A minibinder against phosphoglycerate mutase

The surface our binder covers belongs to phosphoglycerate mutase from an Acidimicrobiia bacterium. It runs from a helix with an exposed tyrosine, across several loops, to a patch of leucines and aromatic rings bordered by polar side chains.

Here is the target: MPRLFFVRHAPTPETGSILTGRTPGVGLAEAGKTSARYAAAQFASGKFAALYTSPVQRCRETAAELASVIDLKPRVMKAFEEVDYGDWAGRKLKDLNRLKAWRHLYSAPSRVRFPNGESLAEAQSRAIAGCETIASVHKRGEHVIVVTHADVIKSVVSHYLGAPQDLFQRISVTPTSITVLDLPRNGHPTIQAVNVRSDIEGWLK

And here is the starting binder, a helical protein of 80 residues: PSEMEKLIEKHKKELEKLLEIDFADAIERYFELALEAKAKAKNAKDIHLIFEFEDWFKEEFERKAGPDESFKLFTFYDMG

The predicted pose of the binder on its target:
């Protein structure tokens, strides 16, 4: 039974203004690096079998701060890549907020497909496959870290909780937050914590 | 009060004014001001003060806009 620690990447200069998506060349803000270092320090007393990351730069840079603390090299897992927002990527959130289509993100997320991108259902499905891969390759008592994105973490939590995807936005996941999932090969998964910003030591034992 | 506490108090006053005008402008400005505070953080105490500021804004926004509008705007502006 591995324990998975999901970490949402730290802020970029675009956080809160531009839907970055998979746009290359956008790394952490200097302030984001500071936030990532603080979050990484919380893991210092733990022992980890692996450190996984989304291939997206902001996740890789966040994972680098973790890597220095826990002395592991990050491994990319495409299953945890950001949602492919397609034509929406790189646009100002203020401009997207004017579109009728964005309201479907709240009313029926399971039916949303981004033009020239993927559906939220497809993104959830690949994230769950990534989680099941981790469960199949890691042993009882092993801890792993997965650095990824808010919508990916929300999709994972909603799935293992048994919540419909249409309700996944009810889960709050803030930058650098930690979400803890126990995922036994046999038996039921357990959501141990969601969106924790400090005092994670109890889960590291 | 520390430099971080003074900065946060200034930010709170600015955001309180914006909340009386436009919720979308207030939340966009909030993300900008939170990032500015993080850029000036010097230690773990400053980081915890920033967490308190972020919690304060979410609570104040919900109180002013109501839980439904607060949920929609935070969810959308926090995408990515």

All the structures and binding outcomes that follow are computed, and none is measured. We compare each mutant with the parent, meaning the best design so far.

We begin with asparagine in place of Asp78, in the binder's fourth helix. The aspartate makes a salt bridge and a backbone hydrogen bond with the target's Arg8. If we apply this mutation, predicted binding goes up, and we carry it forward. Asn78 keeps the backbone bond, hydrogen-bonds to Arg8 through its side chain, and reaches the backbone of the target's Val173. An amide can both donate and accept hydrogen bonds, which may outweigh the lost charge.

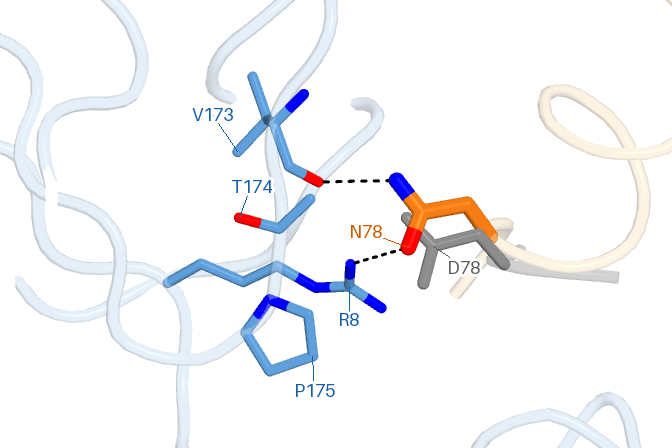
Asparagine (orange) in place of Asp78 (gray), with the target's Arg8, Val173, Thr174 and Pro175 in blue. The close-ups each come from a single predicted structure, whose polar contacts are dashed; the description keeps to bonds found in a majority of the models.

Next comes glutamine in place of Leu73, a fourth-helix residue that only grazes the target's Asn97. Under this mutation, the modelled interface becomes far weaker. No reliable bound arrangement emerges, and so slight an original contact does not explain why.

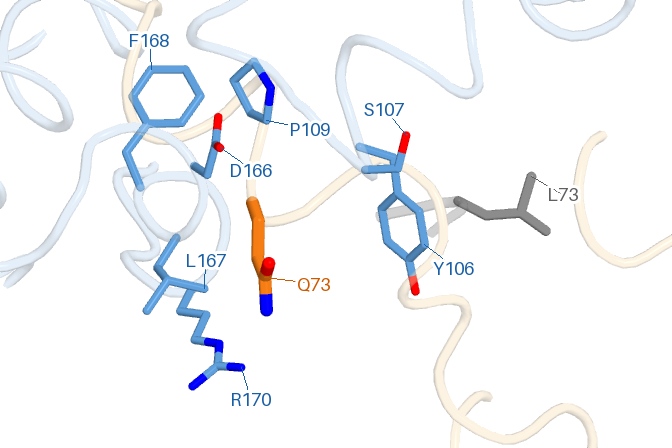
Glutamine in place of Leu73, laid onto the parent's pose, with target residues including Tyr106, Leu167 and Arg170.

In the second helix, we put glutamate in place of Leu35, which rests against the target's Pro11 and Ala31. Versus the parent, this mutant is predicted to be a much weaker binder. It cannot be placed with confidence, plausibly because a charge is costly to bury against nonpolar residues.

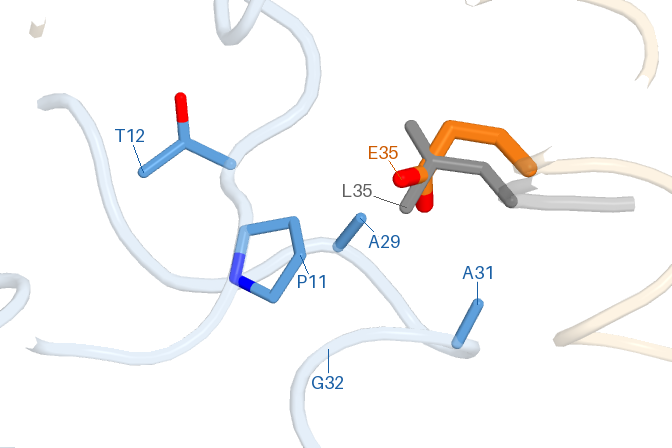
Glutamate in place of Leu35, near the target's Pro11, Ala29 and Ala31.

Now take leucine in place of Phe76, whose ring extends from the fourth helix to the target's Leu93, Leu96, Asn97, Trp102 and Leu105. This mutant shows better computed binding and becomes the parent. Leucine retains Leu93, Asn97 and Trp102. Elsewhere, the binder's His48 gains a hydrogen bond to the target's Tyr38, and the binder's Tyr77 meets the target's Gly16. Perhaps the smaller side chain lets the whole binder settle better.

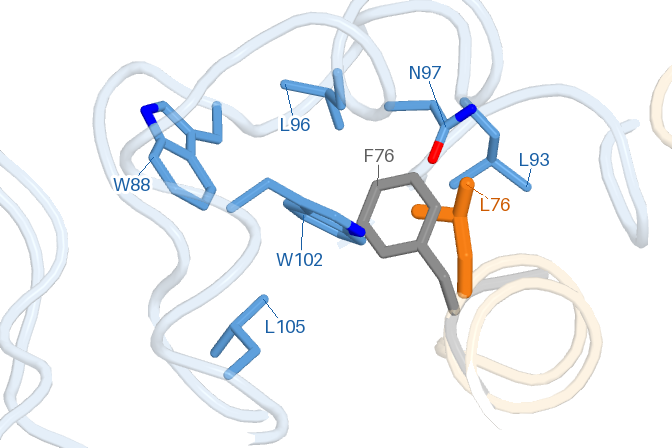
Leucine in place of Phe76, among the target's Leu93, Leu96, Asn97, Trp102 and Leu105.

Next door, we try glutamate in place of Tyr77, which lies against the target's Gly16 and Leu93. The prediction is strongly unfavorable. There is no dependable pose, and a short, charged side chain probably cannot stand in for tyrosine's ring and hydroxyl.

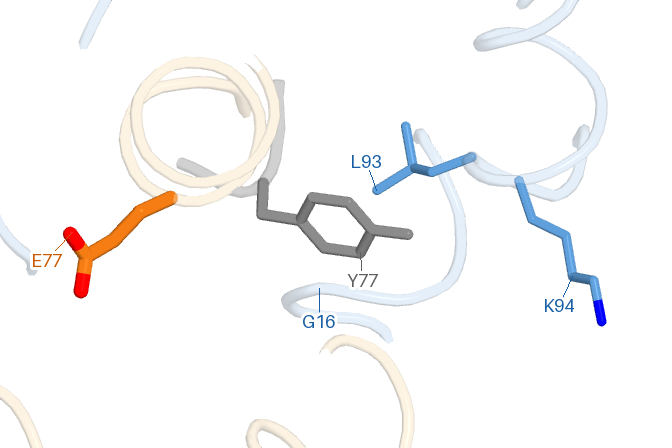
Glutamate in place of Tyr77, with the target's Gly16, Leu93 and Lys94.

In the binder's tail, consider glutamate in place of Met79, which nestles among the target's Leu19, Tyr85, Trp102 and Leu105. Once this mutation is made, the binder is expected to grip more loosely than the parent. Glutamate forms a salt bridge with the target's Lys154 but sits near its Asp151, and the binder's Gly80 loses a backbone hydrogen bond to the target's His9. Repulsion and lost hydrophobic packing likely outweigh the new bridge.

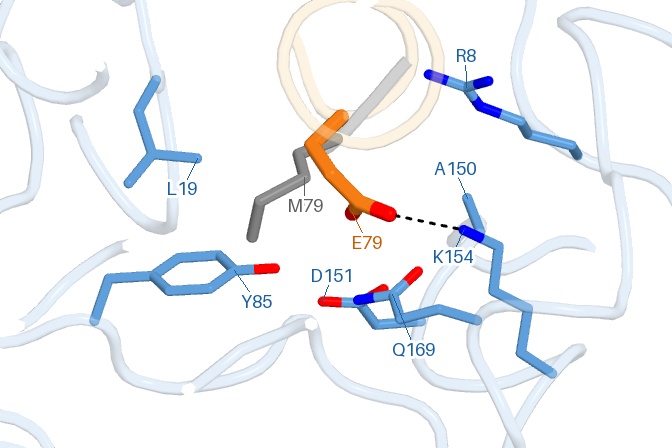
Glutamate in place of Met79, with the target's Leu19, Tyr85, Asp151 and Lys154.

What about glycine in place of Leu76, which touches the target's Leu93, Asn97 and Trp102? If we make this change, predicted binding drops sharply. No convincing complex forms, probably because glycine removes the packing side chain and may also loosen the helix.

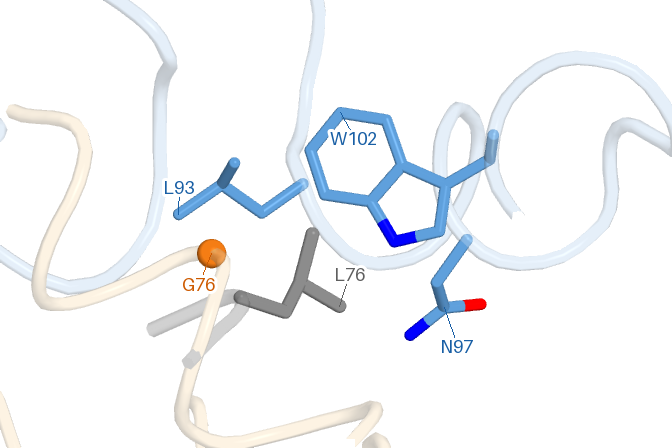
Glycine in place of Leu76, with the target's Leu93, Asn97 and Trp102.

We return to glutamine in place of Leu73, now in the parent carrying Leu76. Leu73 still just brushes the target's Asn97. Under this mutation, the computed interface becomes weaker. This time glutamine hydrogen-bonds to Asn97, so the contacts leave the loss unexplained. Leucine may help support the binder's own fold.

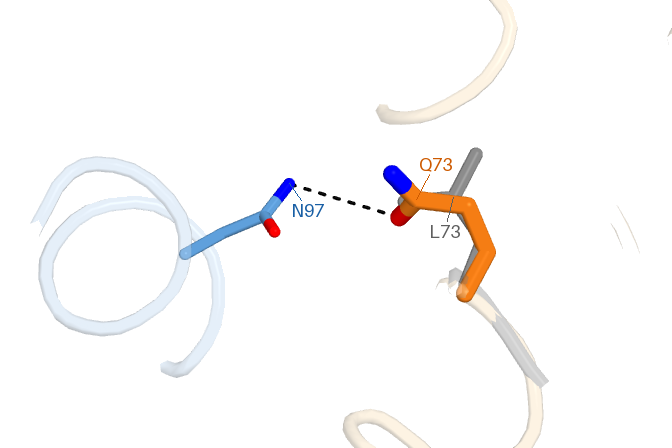
Glutamine in place of Leu73, beside the target's Asn97.

Now we put phenylalanine in place of Tyr77, the ring against the target's Gly16 and Leu93. Compared with the parent, we have a far weaker predicted binder. Phenylalanine keeps Leu93 but trades Gly16 for the target's Lys94 and Asn97. The binder's second helix gains contacts, while its His48 and Phe51 lose touch with the target's Tyr38. The hydroxyl may help set the whole binder's orientation.

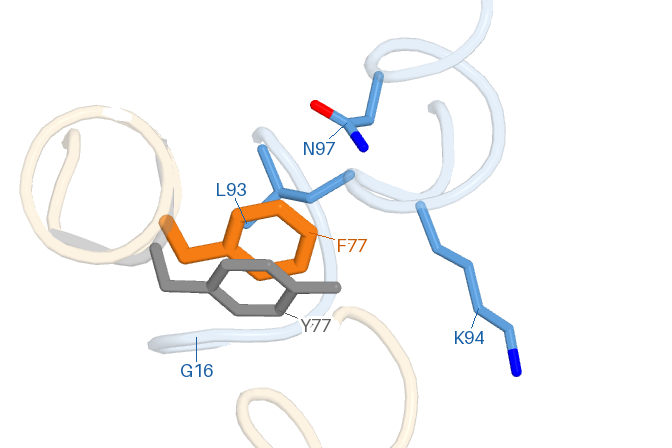
Phenylalanine in place of Tyr77, with the target's Gly16, Leu93, Lys94 and Asn97.

In the third helix, take methionine in place of His48, which hydrogen-bonds to the target's Tyr38. This mutant shows poorer modelled binding. Methionine only skims the target's Ser198, and the binder's Phe51 also leaves Tyr38. The histidine's bond probably helps seat this helix in this parent.

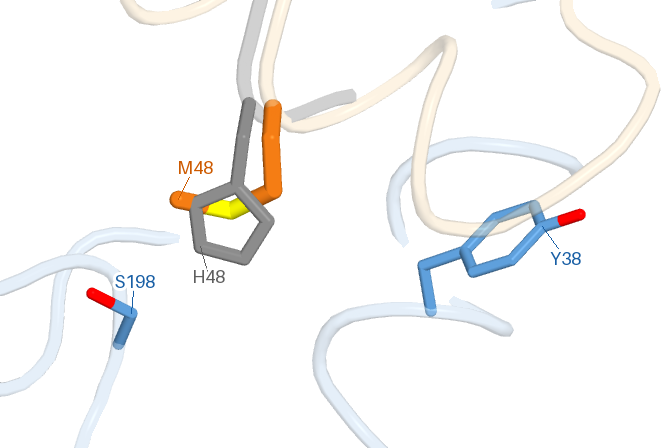
Methionine in place of His48, with the target's Tyr38 and Ser198.

Further along, we try aspartate in place of Glu54, which forms a salt bridge with the target's Arg197. The computed effect is highly unfavorable, and the binder's position becomes uncertain. The charge is the same, so the shorter reach may be to blame.

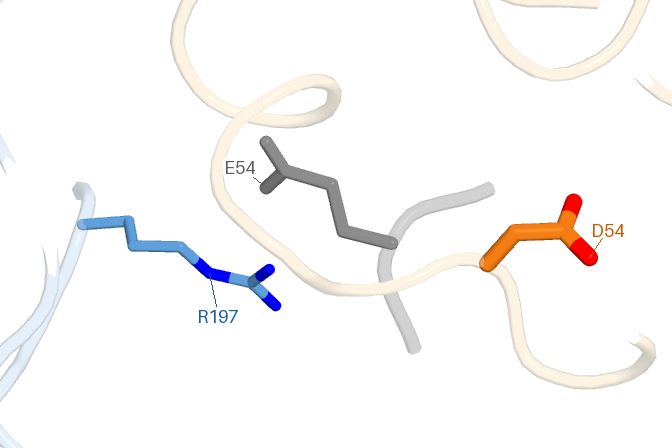
Aspartate in place of Glu54, laid onto the parent's pose, with the target's Arg197.

Next is lysine in place of Leu35, which in this parent contacts the target's Pro11, Ala29 and Ala31. Once we make this mutation, the predicted grip is far looser than the parent's. No trustworthy placement emerges. With both charges faring badly here, the patch seems to need a nonpolar partner.

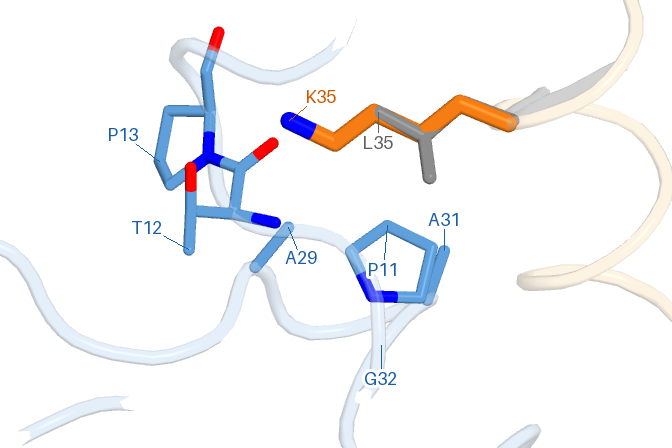
Lysine in place of Leu35, laid onto the parent's pose, with the target's Pro11, Ala29 and Ala31.

Consider phenylalanine in place of Ile47, a third-helix residue leaning on the target's Tyr38. If we apply it, predicted binding goes up, and this mutant becomes the parent. The ring spans the target's Thr34, Ser35 and Tyr38, while the binder's Lys38 and Ala39 gain contacts with the same target helix. A broader side chain likely covers that helix more fully.

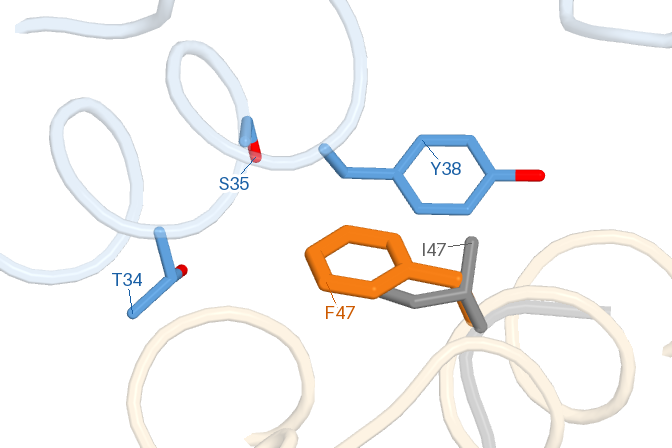
Phenylalanine in place of Ile47, with the target's Thr34, Ser35 and Tyr38.

One turn along, we put glutamine in place of Phe51, which lies against the target's Tyr38 and Arg197. Under this mutation, the modelled interface weakens. Glutamine keeps only Arg197, and the binder's Lys38 and Ala39 lose contacts. The ring probably helps by bridging both target residues.

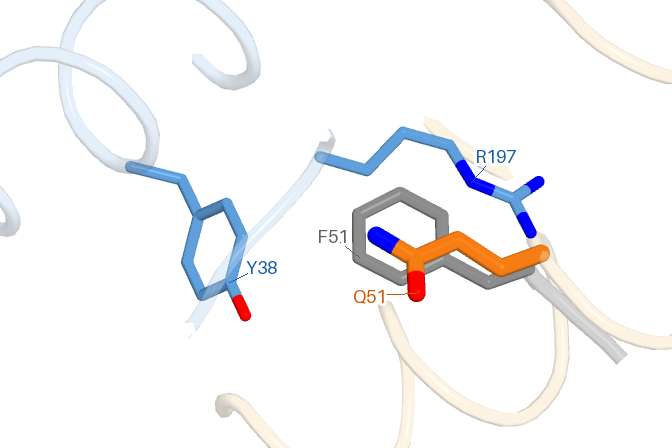
Glutamine in place of Phe51, with the target's Tyr38 and Arg197.

What about isoleucine in place of Phe51, facing the same two target residues? Versus the parent, this is expected to be a much weaker binder. Isoleucine also keeps Arg197 and loses Tyr38, with the same losses in the second helix. Hydrophobicity alone seems insufficient, though the contacts do not explain why it fares worse than glutamine.

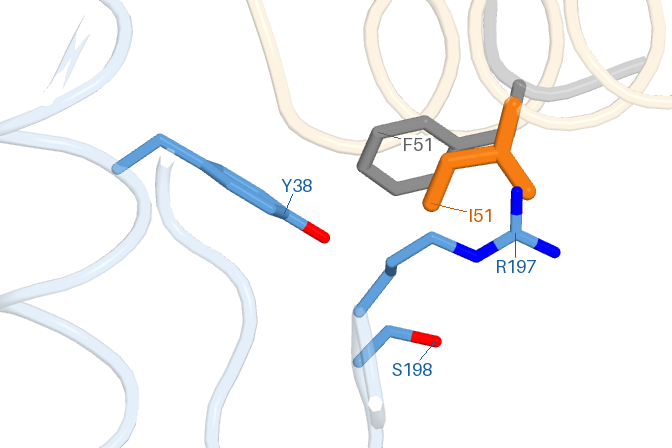
Isoleucine in place of Phe51, with the target's Tyr38, Arg197 and Ser198.

At the binder's tip, we try aspartate in place of Gly80, whose backbone hydrogen-bonds to the target's Arg8 and His9. This mutant shows essentially unchanged computed binding, so we keep the parent. Aspartate preserves those bonds, adds others to the target's Thr20 and Gly21, and forms a salt bridge with its Arg58. Repulsion from the target's Glu82 and lost contacts at the binder's Lys38 and Ala39 may cancel the gains.

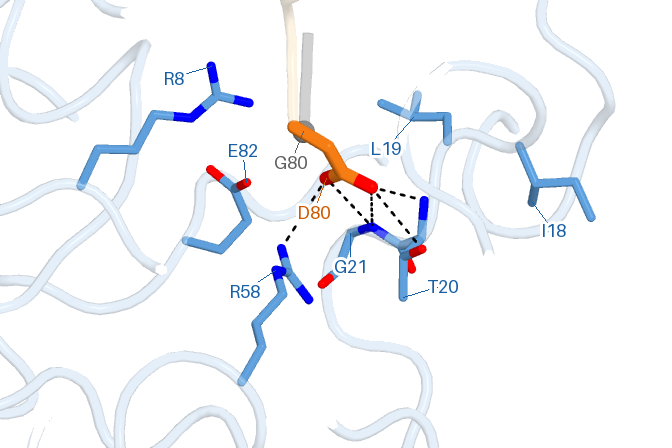
Aspartate in place of Gly80, with the target's Arg8, Thr20, Gly21, Arg58 and Glu82.

Now take tyrosine in place of Leu76, which sits among the target's Leu93, Asn97 and Trp102. The prediction is unfavorable. Tyrosine keeps Asn97 and Trp102 but exchanges Leu93 for the target's Tyr106. Like phenylalanine, it may be too bulky for the best fit.

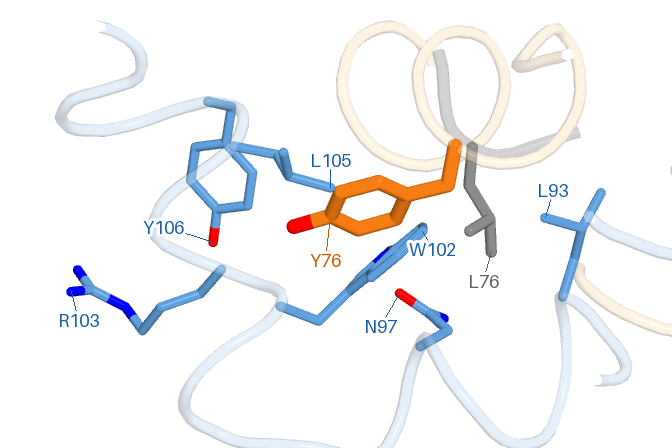
Tyrosine in place of Leu76, with the target's Leu93, Asn97, Trp102 and Tyr106.

The best design overall carries Phe47, Leu76 and Asn78, and is predicted to bind far better than the start. Here is its sequence: PSEMEKLIEKHKKELEKLLEIDFADAIERYFELALEAKAKAKNAKDFHLIFEFEDWFKEEFERKAGPDESFKLFTLYNMG

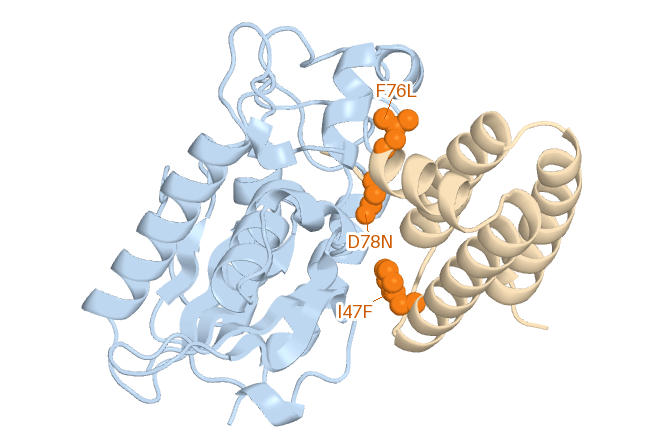
The whole final complex, with the target pale blue, the binder pale orange, and its Phe47, Leu76 and Asn78 as orange spheres.

So what does this target want? In the binder's fourth helix and tail, the predictions favor leucine at 73, a medium-sized hydrophobic side chain at 76, tyrosine with its hydroxyl at 77, an amide at 78 and methionine at 79. In the third helix, they favor aromatic rings at 47 and 51 against the target's Tyr38, and a glutamate at 54 to reach its Arg197. Binder position 35 does best with nonpolar leucine. The predictions argue against charges at 35, 77 and 79, against glycine or a bulky ring at 76, and against shortening the acid at 54.